The starting design is a nanobody (VHH) directed at a glutaredoxin domain-containing protein from Bacillaceae. Every structure and binding outcome described here is a computational prediction, not a measurement. Residues are numbered sequentially along each chain, without an antibody numbering scheme.

Target: MSKKDVLIYISSNCQRNNRLLDQLDEWDINYEKKNVTENPEYMKELQGKGIFGTPVTFIDGEPILGMQKSKLKHALGIGKQSFGKN

Starting design: QVQLVESGGGLVQAGGSLRLSCAASESISSFYIMGWFRQAPGPEREFVATIMIGSGITYYRNSVKGRFTISRDNAKNTVYLQMNNMKPEDTAVYYCAALSDPNKMRESDFDYWGQGTQVTVSS

Structure prediction before any mutation:
């Protein structure tokens, strides 16, 4: 598997963002984070993509909105099953 | 059925202020995000401001940041948009919208929309 490019937009003082980051750390995922509270230009980036909140996780450029654990797991290849059966 | 009713629109001089209200027919604590969008003649409808109801975290279109403030009053089931230092380019129909799914954040994901209130800014 190619390594994934993981980018996360978050807001300060948000329990939900902290839970997402904790989950990614538990999965041992390398990610870049952009805090929209600390740098308003990051929120401008999201708004340019039609997204009006946080958290948002981009995996190889594809957004997963909110805390969608199953979608994140699947996109990151975590706990993958073998699909070698016919 | 959830109903959103906007009020507070009208005519204002450039540099003036207006406060819009959006009264919900149900507790706003049941929503994830509420916000304001606006439609001028010709251009597509555009985002103005949103507020995450639980946390109170707000987001603004860059062109209104520092001039507009979104807020909520859970006891009155109402969301407000305070618009200061208004400009002719703020002229539009302003719509209140609400979204209940915590895993959605796009304009197309908003489930409930008000009828709109006209805001006109004259020079």
């Amino acid at each position: 598997m190619s390594k994934k490019d993981v980018l996360i937009y978050i807001s300060s003082n948000c329990q939900r963002n902290n839970r997402l980051l904790d989950q990614l750390d538990e999965w041992d995922i390398n990610y870049e984070k952009k805090n929209v509270t600390e740098n308003p230009e990051y929120m401008k980036e999201l708004q340019g993509k039609g997204i009006f909140g946080t958290p948002v996780t981009f995996i190889d450029g594809e957004p997963i909105l909110g805390m969608q654990k199953s979608k994140l797991k699947h996109a990151l290849g975590i706990g993958k099953q073998s699909f070698g059966k016919n | 059925q959830v109903q959103l009713v906007e009020s507070g629109g009208g005519l204002v001089q450039a540099g003036g202020s207006l406060r819009l209200s959006c009264a919900a027919s149900e507790s706003i604590s049941s929503f994830y995000i509420m916000g304001w969008f606006r439609q001028a003649p010709g251009p597509e409808r555009e985002f103005v401001a949103t507020i995450m109801i639980g946390s109170g975290i707000t987001y603004y279109r860059n062109s209104v940041k520092g001039r507009f403030t979104i807020s909520r009053d859970n006891a009155k089931n109402t969301v407000y948009l305070q618009m200061n230092n208004m400009k002719p380019e703020d002229t539009a129909v302003y719509y209140c919208a609400a979204l209940s799914d915590p895993n959605k954040m796009r304009e197309s994901d908003f489930d409930y929309w008000g009828q709109g209130t006209q805001v006109t800014v004259s020079s």

In CDR3, Met105 lies against the target's Ile51 to Pro55 loop, while Pro102 and Asn103 hydrogen-bond to the target's Arg16, as does Tyr32 of CDR1. CDR2 covers the target's Ser11, Cys14, Val36 and Met43, and framework Phe47 rests on its Gln47 and Phe52.

The first trial changes CDR2 Met52 to Gln, where the methionine only grazes the target's Thr54. The bottom line is that predicted binding is essentially unaffected, and Met52 stays. Glutamine brushes the target's Gly53 and Thr54 without forming a hydrogen bond.

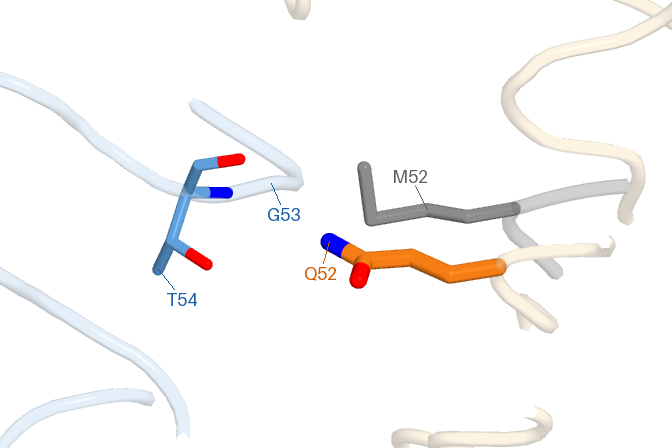
Met52 to Gln beside the target's Gly53 and Thr54, with the old side chain gray, the new one orange and target residues blue. Dashes in these pictures mark polar contacts in a single prediction; only those that persist from model to model count as bonds in the text.

Next comes Glu107 to Asp in CDR3, at a residue in faint contact with the target's Gly50 and Phe52. This leaves the modelled hold on the target looser than the working design's. The variant has no reliable placement, and such slight contacts do little to explain why a shorter acid should matter.

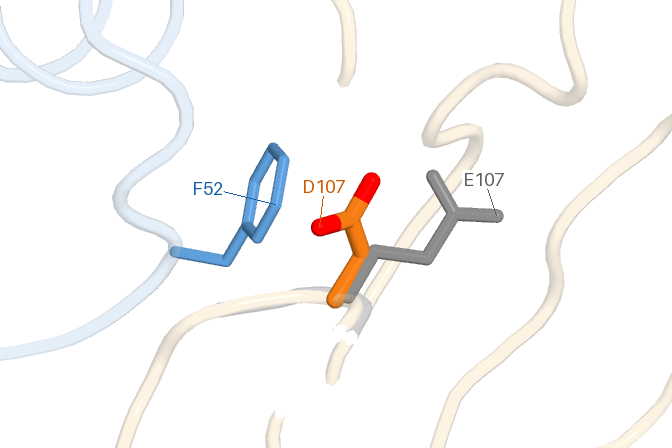
Glu107 to Asp near the target's Phe52.

Met105 to Leu alters the CDR3 residue that lies against the target's Ile51, Gly53, Thr54 and Pro55 and makes a backbone-to-backbone hydrogen bond with its Phe52. The variant is a stronger predicted binder and becomes the working design. Leucine keeps that bond and the Gly53 and Thr54 contacts, trading Ile51 and Pro55 for the target's Leu65. The binder's Phe37 and Glu107 now meet the target's Phe52, and Arg106 bonds to the target's Lys49 backbone, although Pro102 loses its bond to Arg16. A branched, less flexible hydrophobe may seat the loop better.

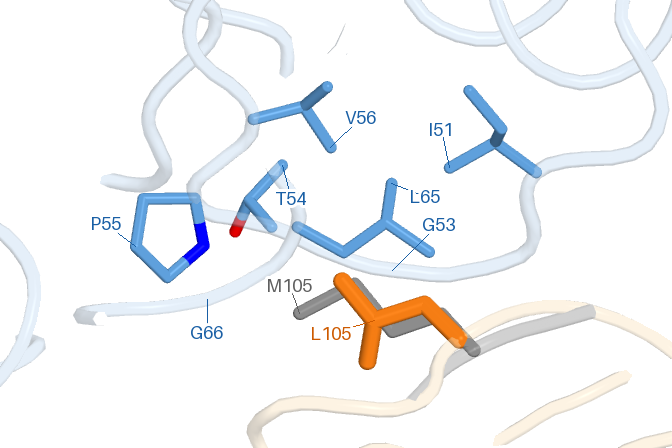
Met105 to Leu among target residues including Ile51, Thr54, Pro55 and Leu65.

Leu105 to Ser then replaces the side chain nestled against the target's Gly53, Thr54 and Leu65. Per the model, this probably lowers affinity, so leucine stays. No dependable pose emerges. Serine could still make the backbone bond, which suggests that nonpolar bulk matters here too.

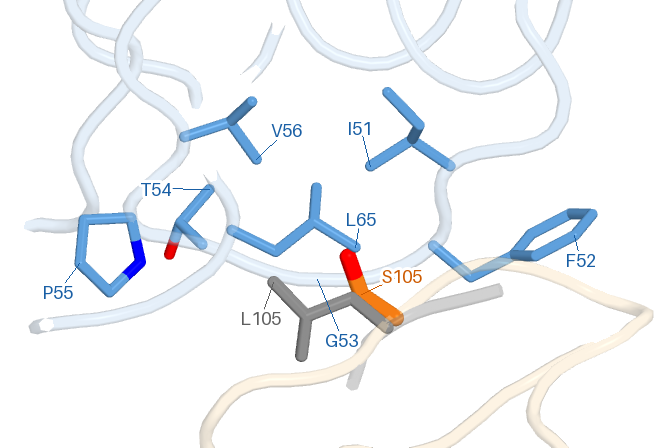
Leu105 to Ser beside the target's Ile51 to Val56 stretch and Leu65.

In CDR1, Tyr32 to Arg replaces a ring that leans on the target's Arg16 and hydrogen-bonds to its Thr54 backbone. The computed call is far worse, and the mutation is dropped. The binder's position becomes uncertain, plausibly because a positive charge now faces Arg16.

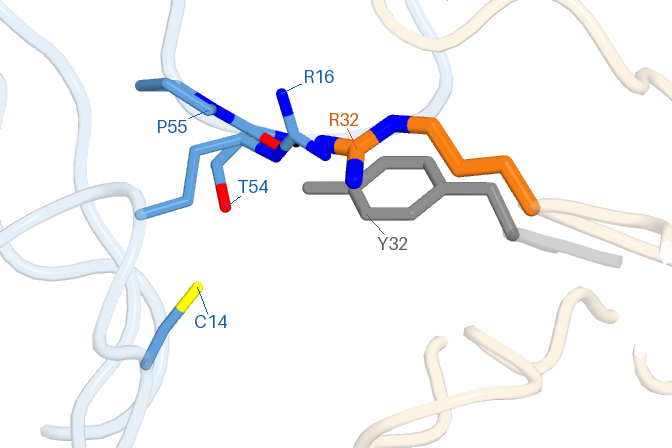
Tyr32 to Arg near the target's Cys14, Arg16, Thr54 and Pro55.

Tyr32 to Ser puts a small side chain in place of the same ring and its Arg16 and Thr54 contacts. The upshot is poorer predicted binding, so tyrosine stays. Again the pose is unresolved. Serine retains a hydroxyl but probably lacks the reach and the flat surface that tyrosine offers.

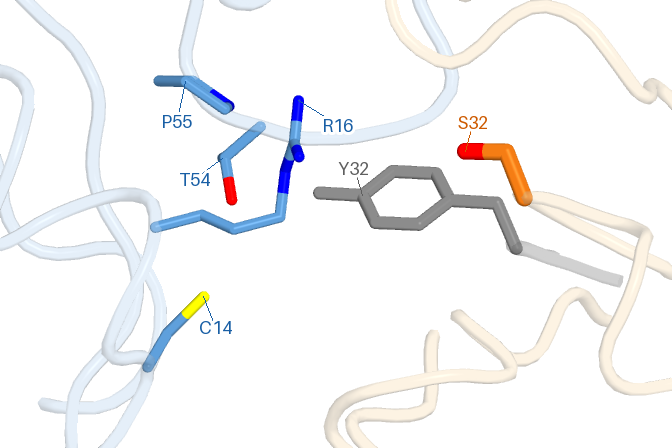
Tyr32 to Ser near the target's Cys14, Arg16, Thr54 and Pro55.

The next trial pairs Tyr59 to Glu in CDR2 with Arg106 to Leu in CDR3. The tyrosine hydrogen-bonds to the target's Ser11 and touches Val36 and Met43, while the arginine bonds to the target's Lys49 backbone. The pair loosens the predicted hold and is discarded. With no settled pose, either a charge on a nonpolar patch or the loss of arginine's bond could be responsible.

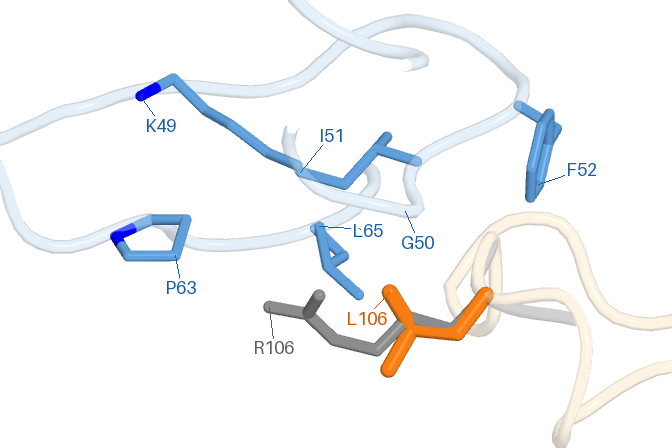
Arg106 to Leu, one of the two mutations, near the target's Lys49 to Phe52 stretch, Pro63 and Leu65.

Met52 to Asn and Ile57 to Ser come together in CDR2. Methionine skims the target's Ser11, Cys14 and Thr54, and isoleucine skims its Ser11, Ser12 and Thr37. The variant is a roughly equivalent binder in the model, and the working design is unchanged. Neither new residue keeps a steady contact, so the old ones seem to contribute little in this background.

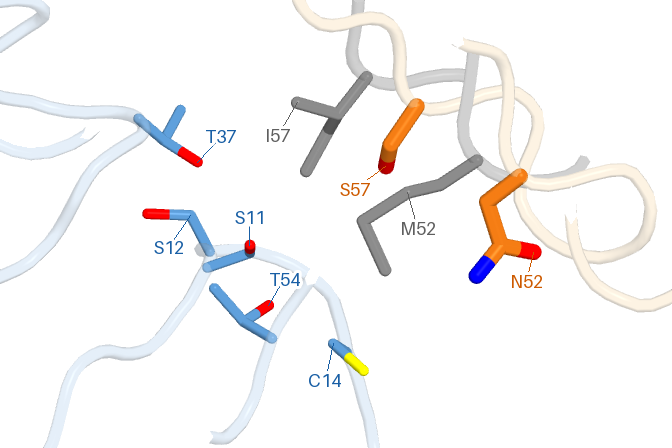
Met52 to Asn and Ile57 to Ser near the target's Ser11, Ser12, Cys14, Thr37 and Thr54.

Pro102 to Glu is combined with Arg106 to Leu, changing CDR3 residues that respectively rest on the target's Arg16 and bond to its Lys49 backbone. The model suggests lower affinity, and neither is kept. No trustworthy pose shows whether glutamate pairs with Arg16. Both variants carrying Leu106 fare worse, which casts suspicion on it without isolating it.

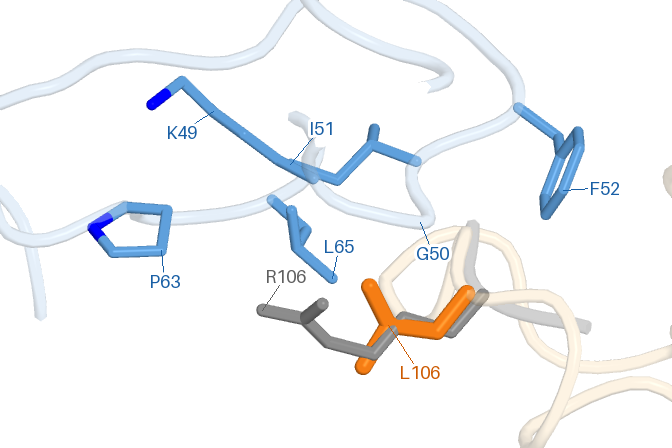
Arg106 to Leu, made alongside Pro102 to Glu, near the target's Lys49 to Phe52 stretch, Pro63 and Leu65.

Tyr59 to Ile removes the CDR2 ring that bonds to the target's Ser11 and touches Val36 and Met43. The predicted call is better, and Ile59 joins the working design. Isoleucine sits against the target's Met43, and the binder's Met52 now presses on the target's Gly53. The Ser11 bond appears dispensable, and a compact hydrophobe may let CDR2 settle closer.

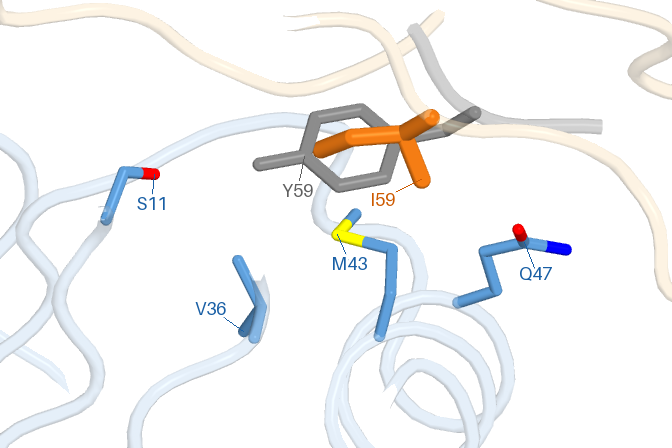
Tyr59 to Ile near the target's Ser11, Val36, Met43 and Gln47.

Met52 to Gln returns, now with Gly54 to Asp, also in CDR2. Methionine lies on the target's Gly53, and the glycine has no steady contact. The bottom line is greatly improved predicted binding, and both mutations carry forward. Gln52 hydrogen-bonds to the backbone and side chain of the target's Thr54, while Asp54 only brushes its Cys14. The binder's Tyr60 regains a backbone bond to the target's Gln47, a residue that Phe47 no longer touches. Glutamine's bonds are an appealing explanation, but Gln52 alone was neutral in the starting design, so Asp54 or the intervening mutations may be needed.

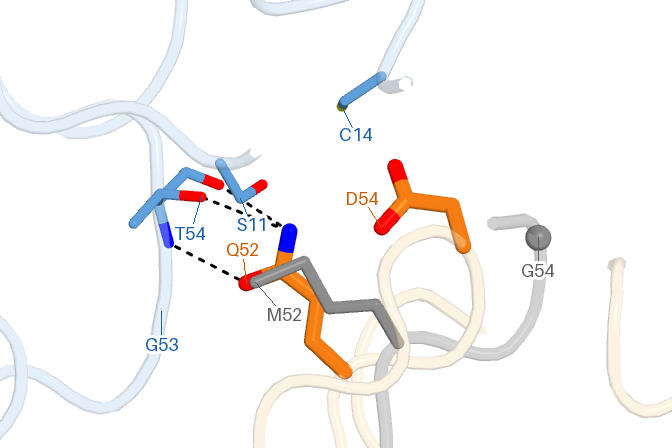
Met52 to Gln and Gly54 to Asp near the target's Ser11, Cys14, Gly53 and Thr54.

Ser55 to Arg enlarges a CDR2 residue in glancing contact with the target's Ser11 and Ser12. It leaves the modelled hold far looser and is not adopted. The variant cannot be placed with confidence; perhaps there is no room for a long, charged side chain beside this target loop.

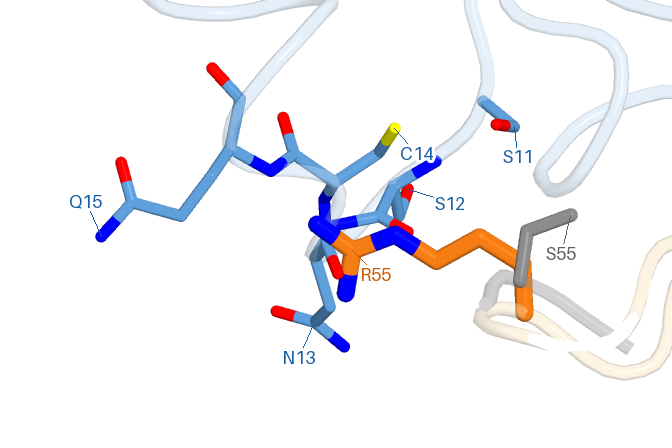
Ser55 to Arg, laid onto the earlier design's pose, beside the target's Ser11 to Gln15.

Asn103 to Asp and Leu105 to Lys change CDR3 together. Asparagine bonds to the target's Met67 backbone and touches Gln68, while leucine bonds to the Phe52 backbone and covers Gly53, Thr54 and Leu65. The variant is a much weaker predicted binder and is set aside. Its pose is uncertain. Aspartate lacks asparagine's side-chain hydrogen-bond donor, and lysine brings charge to a largely nonpolar site, so either could contribute.

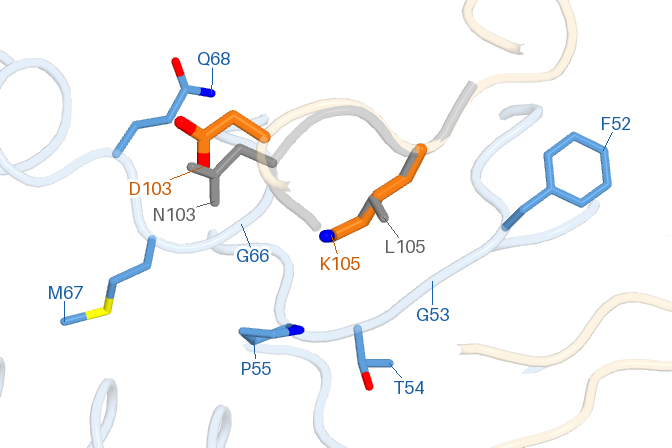
Asn103 to Asp and Leu105 to Lys near the target's Phe52 to Pro55 and Gly66 to Gln68 stretches.

Asn103 to Phe with Leu105 to Lys revisits those two residues and their contacts around the target's Met67 and Phe52. Per the model, affinity probably falls sharply, and the working design stands. No clear pose results. The shared lysine is a natural suspect, but both variants also lose Asn103.

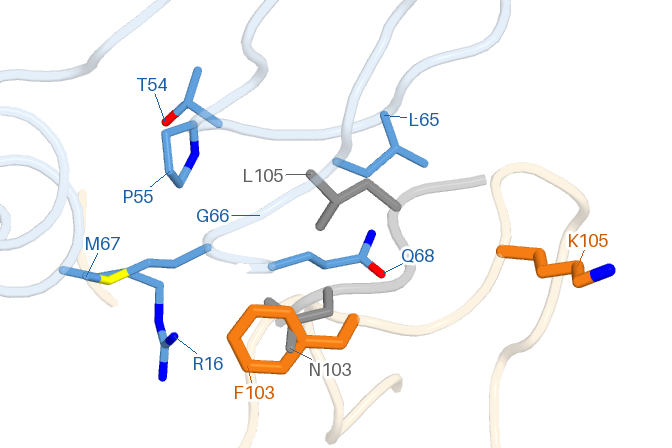
Asn103 to Phe and Leu105 to Lys, laid onto the earlier design's pose, near target residues including Arg16, Thr54, Leu65 and Met67.

Tyr32 to Asp in CDR1 accompanies Ile59 to Lys in CDR2. Tyrosine contacts the target's Arg16 and Thr54 backbone, and isoleucine now touches its Met43, Gln47 and Phe52. The computed call is far worse, and both are rejected. There is no credible pose to separate their effects, but the pair removes the ring and puts a charge on nonpolar surface near the target's Lys44.

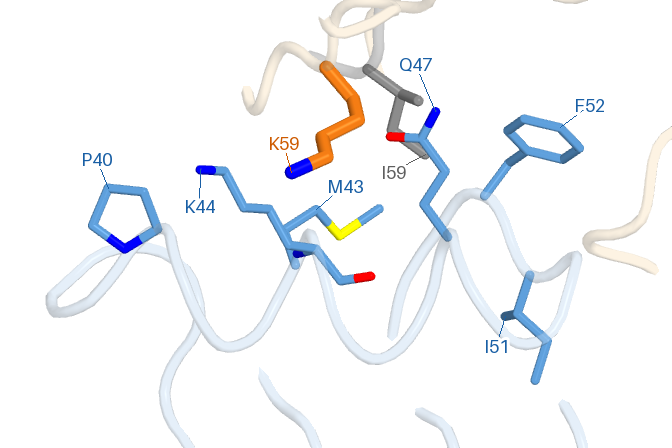
Ile59 to Lys, one of the two mutations, near target residues including Met43, Lys44, Gln47 and Phe52.

Ile57 to Leu shifts the branch point of a CDR2 side chain now in contact with the target's Ser11, Val36, Thr37 and Met43. The result is poorer predicted binding, so isoleucine stays. Leucine retains only Val36 and Met43, and the binder's Gln52 loses its bond to the Thr54 side chain, though Leu105 gains the target's Ile51. Shape seems to matter here now, although serine was tolerated in an earlier background.

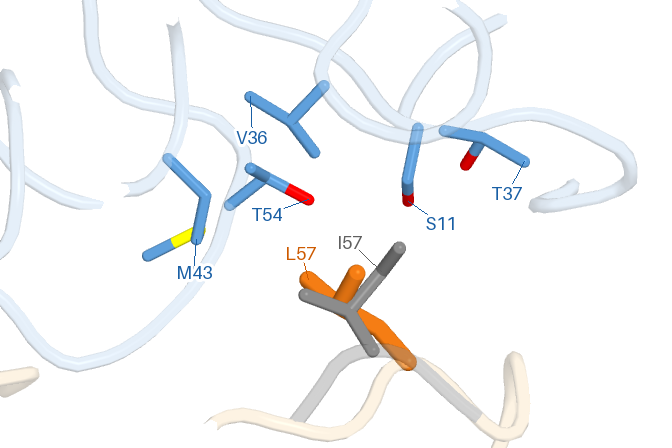
Ile57 to Leu near the target's Ser11, Val36, Thr37, Met43 and Thr54.

The best design overall carries Met52 to Gln, Gly54 to Asp, Tyr59 to Ile and Met105 to Leu. It is predicted to bind far better than the start, with a confidently modelled interface.

Final design: QVQLVESGGGLVQAGGSLRLSCAASESISSFYIMGWFRQAPGPEREFVATIQIDSGITIYRNSVKGRFTISRDNAKNTVYLQMNNMKPEDTAVYYCAALSDPNKLRESDFDYWGQGTQVTVSS

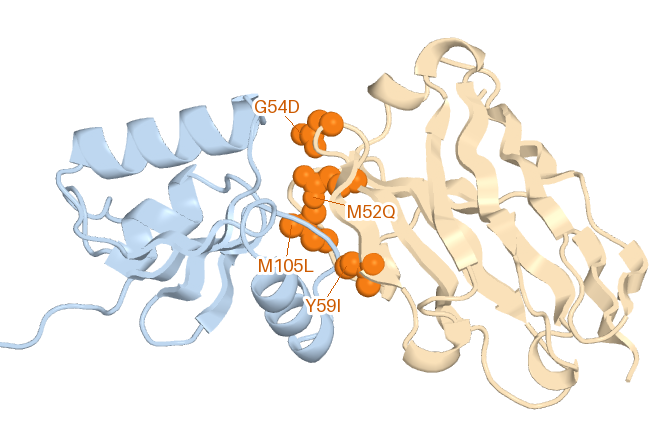
The final complex, with the target pale blue, the binder pale orange and side chains that differ from the start as orange spheres.

The predictions favor a binder that surrounds the target's Phe52, here with Ile33, Phe47, Thr50, Ile59, Glu107 and Phe110. They favor branched hydrophobes on either side: leucine at binder position 105 toward the target's Leu65, and isoleucines at 57 and 59 toward its Met43. The target's Thr54 is best served by hydrogen bonds from Tyr32, which also covers Arg16, and from Gln52, kept together with Asp54. Asn103 and Arg106 supply bonds to the target's backbone and are worth retaining, though neither is tested alone. The predictions argue against arginine at binder positions 32 or 55, serine at 32 or 105, leucine at 57 and aspartate at 107 and, on the weaker evidence of paired mutations, against charges at 59 or 105.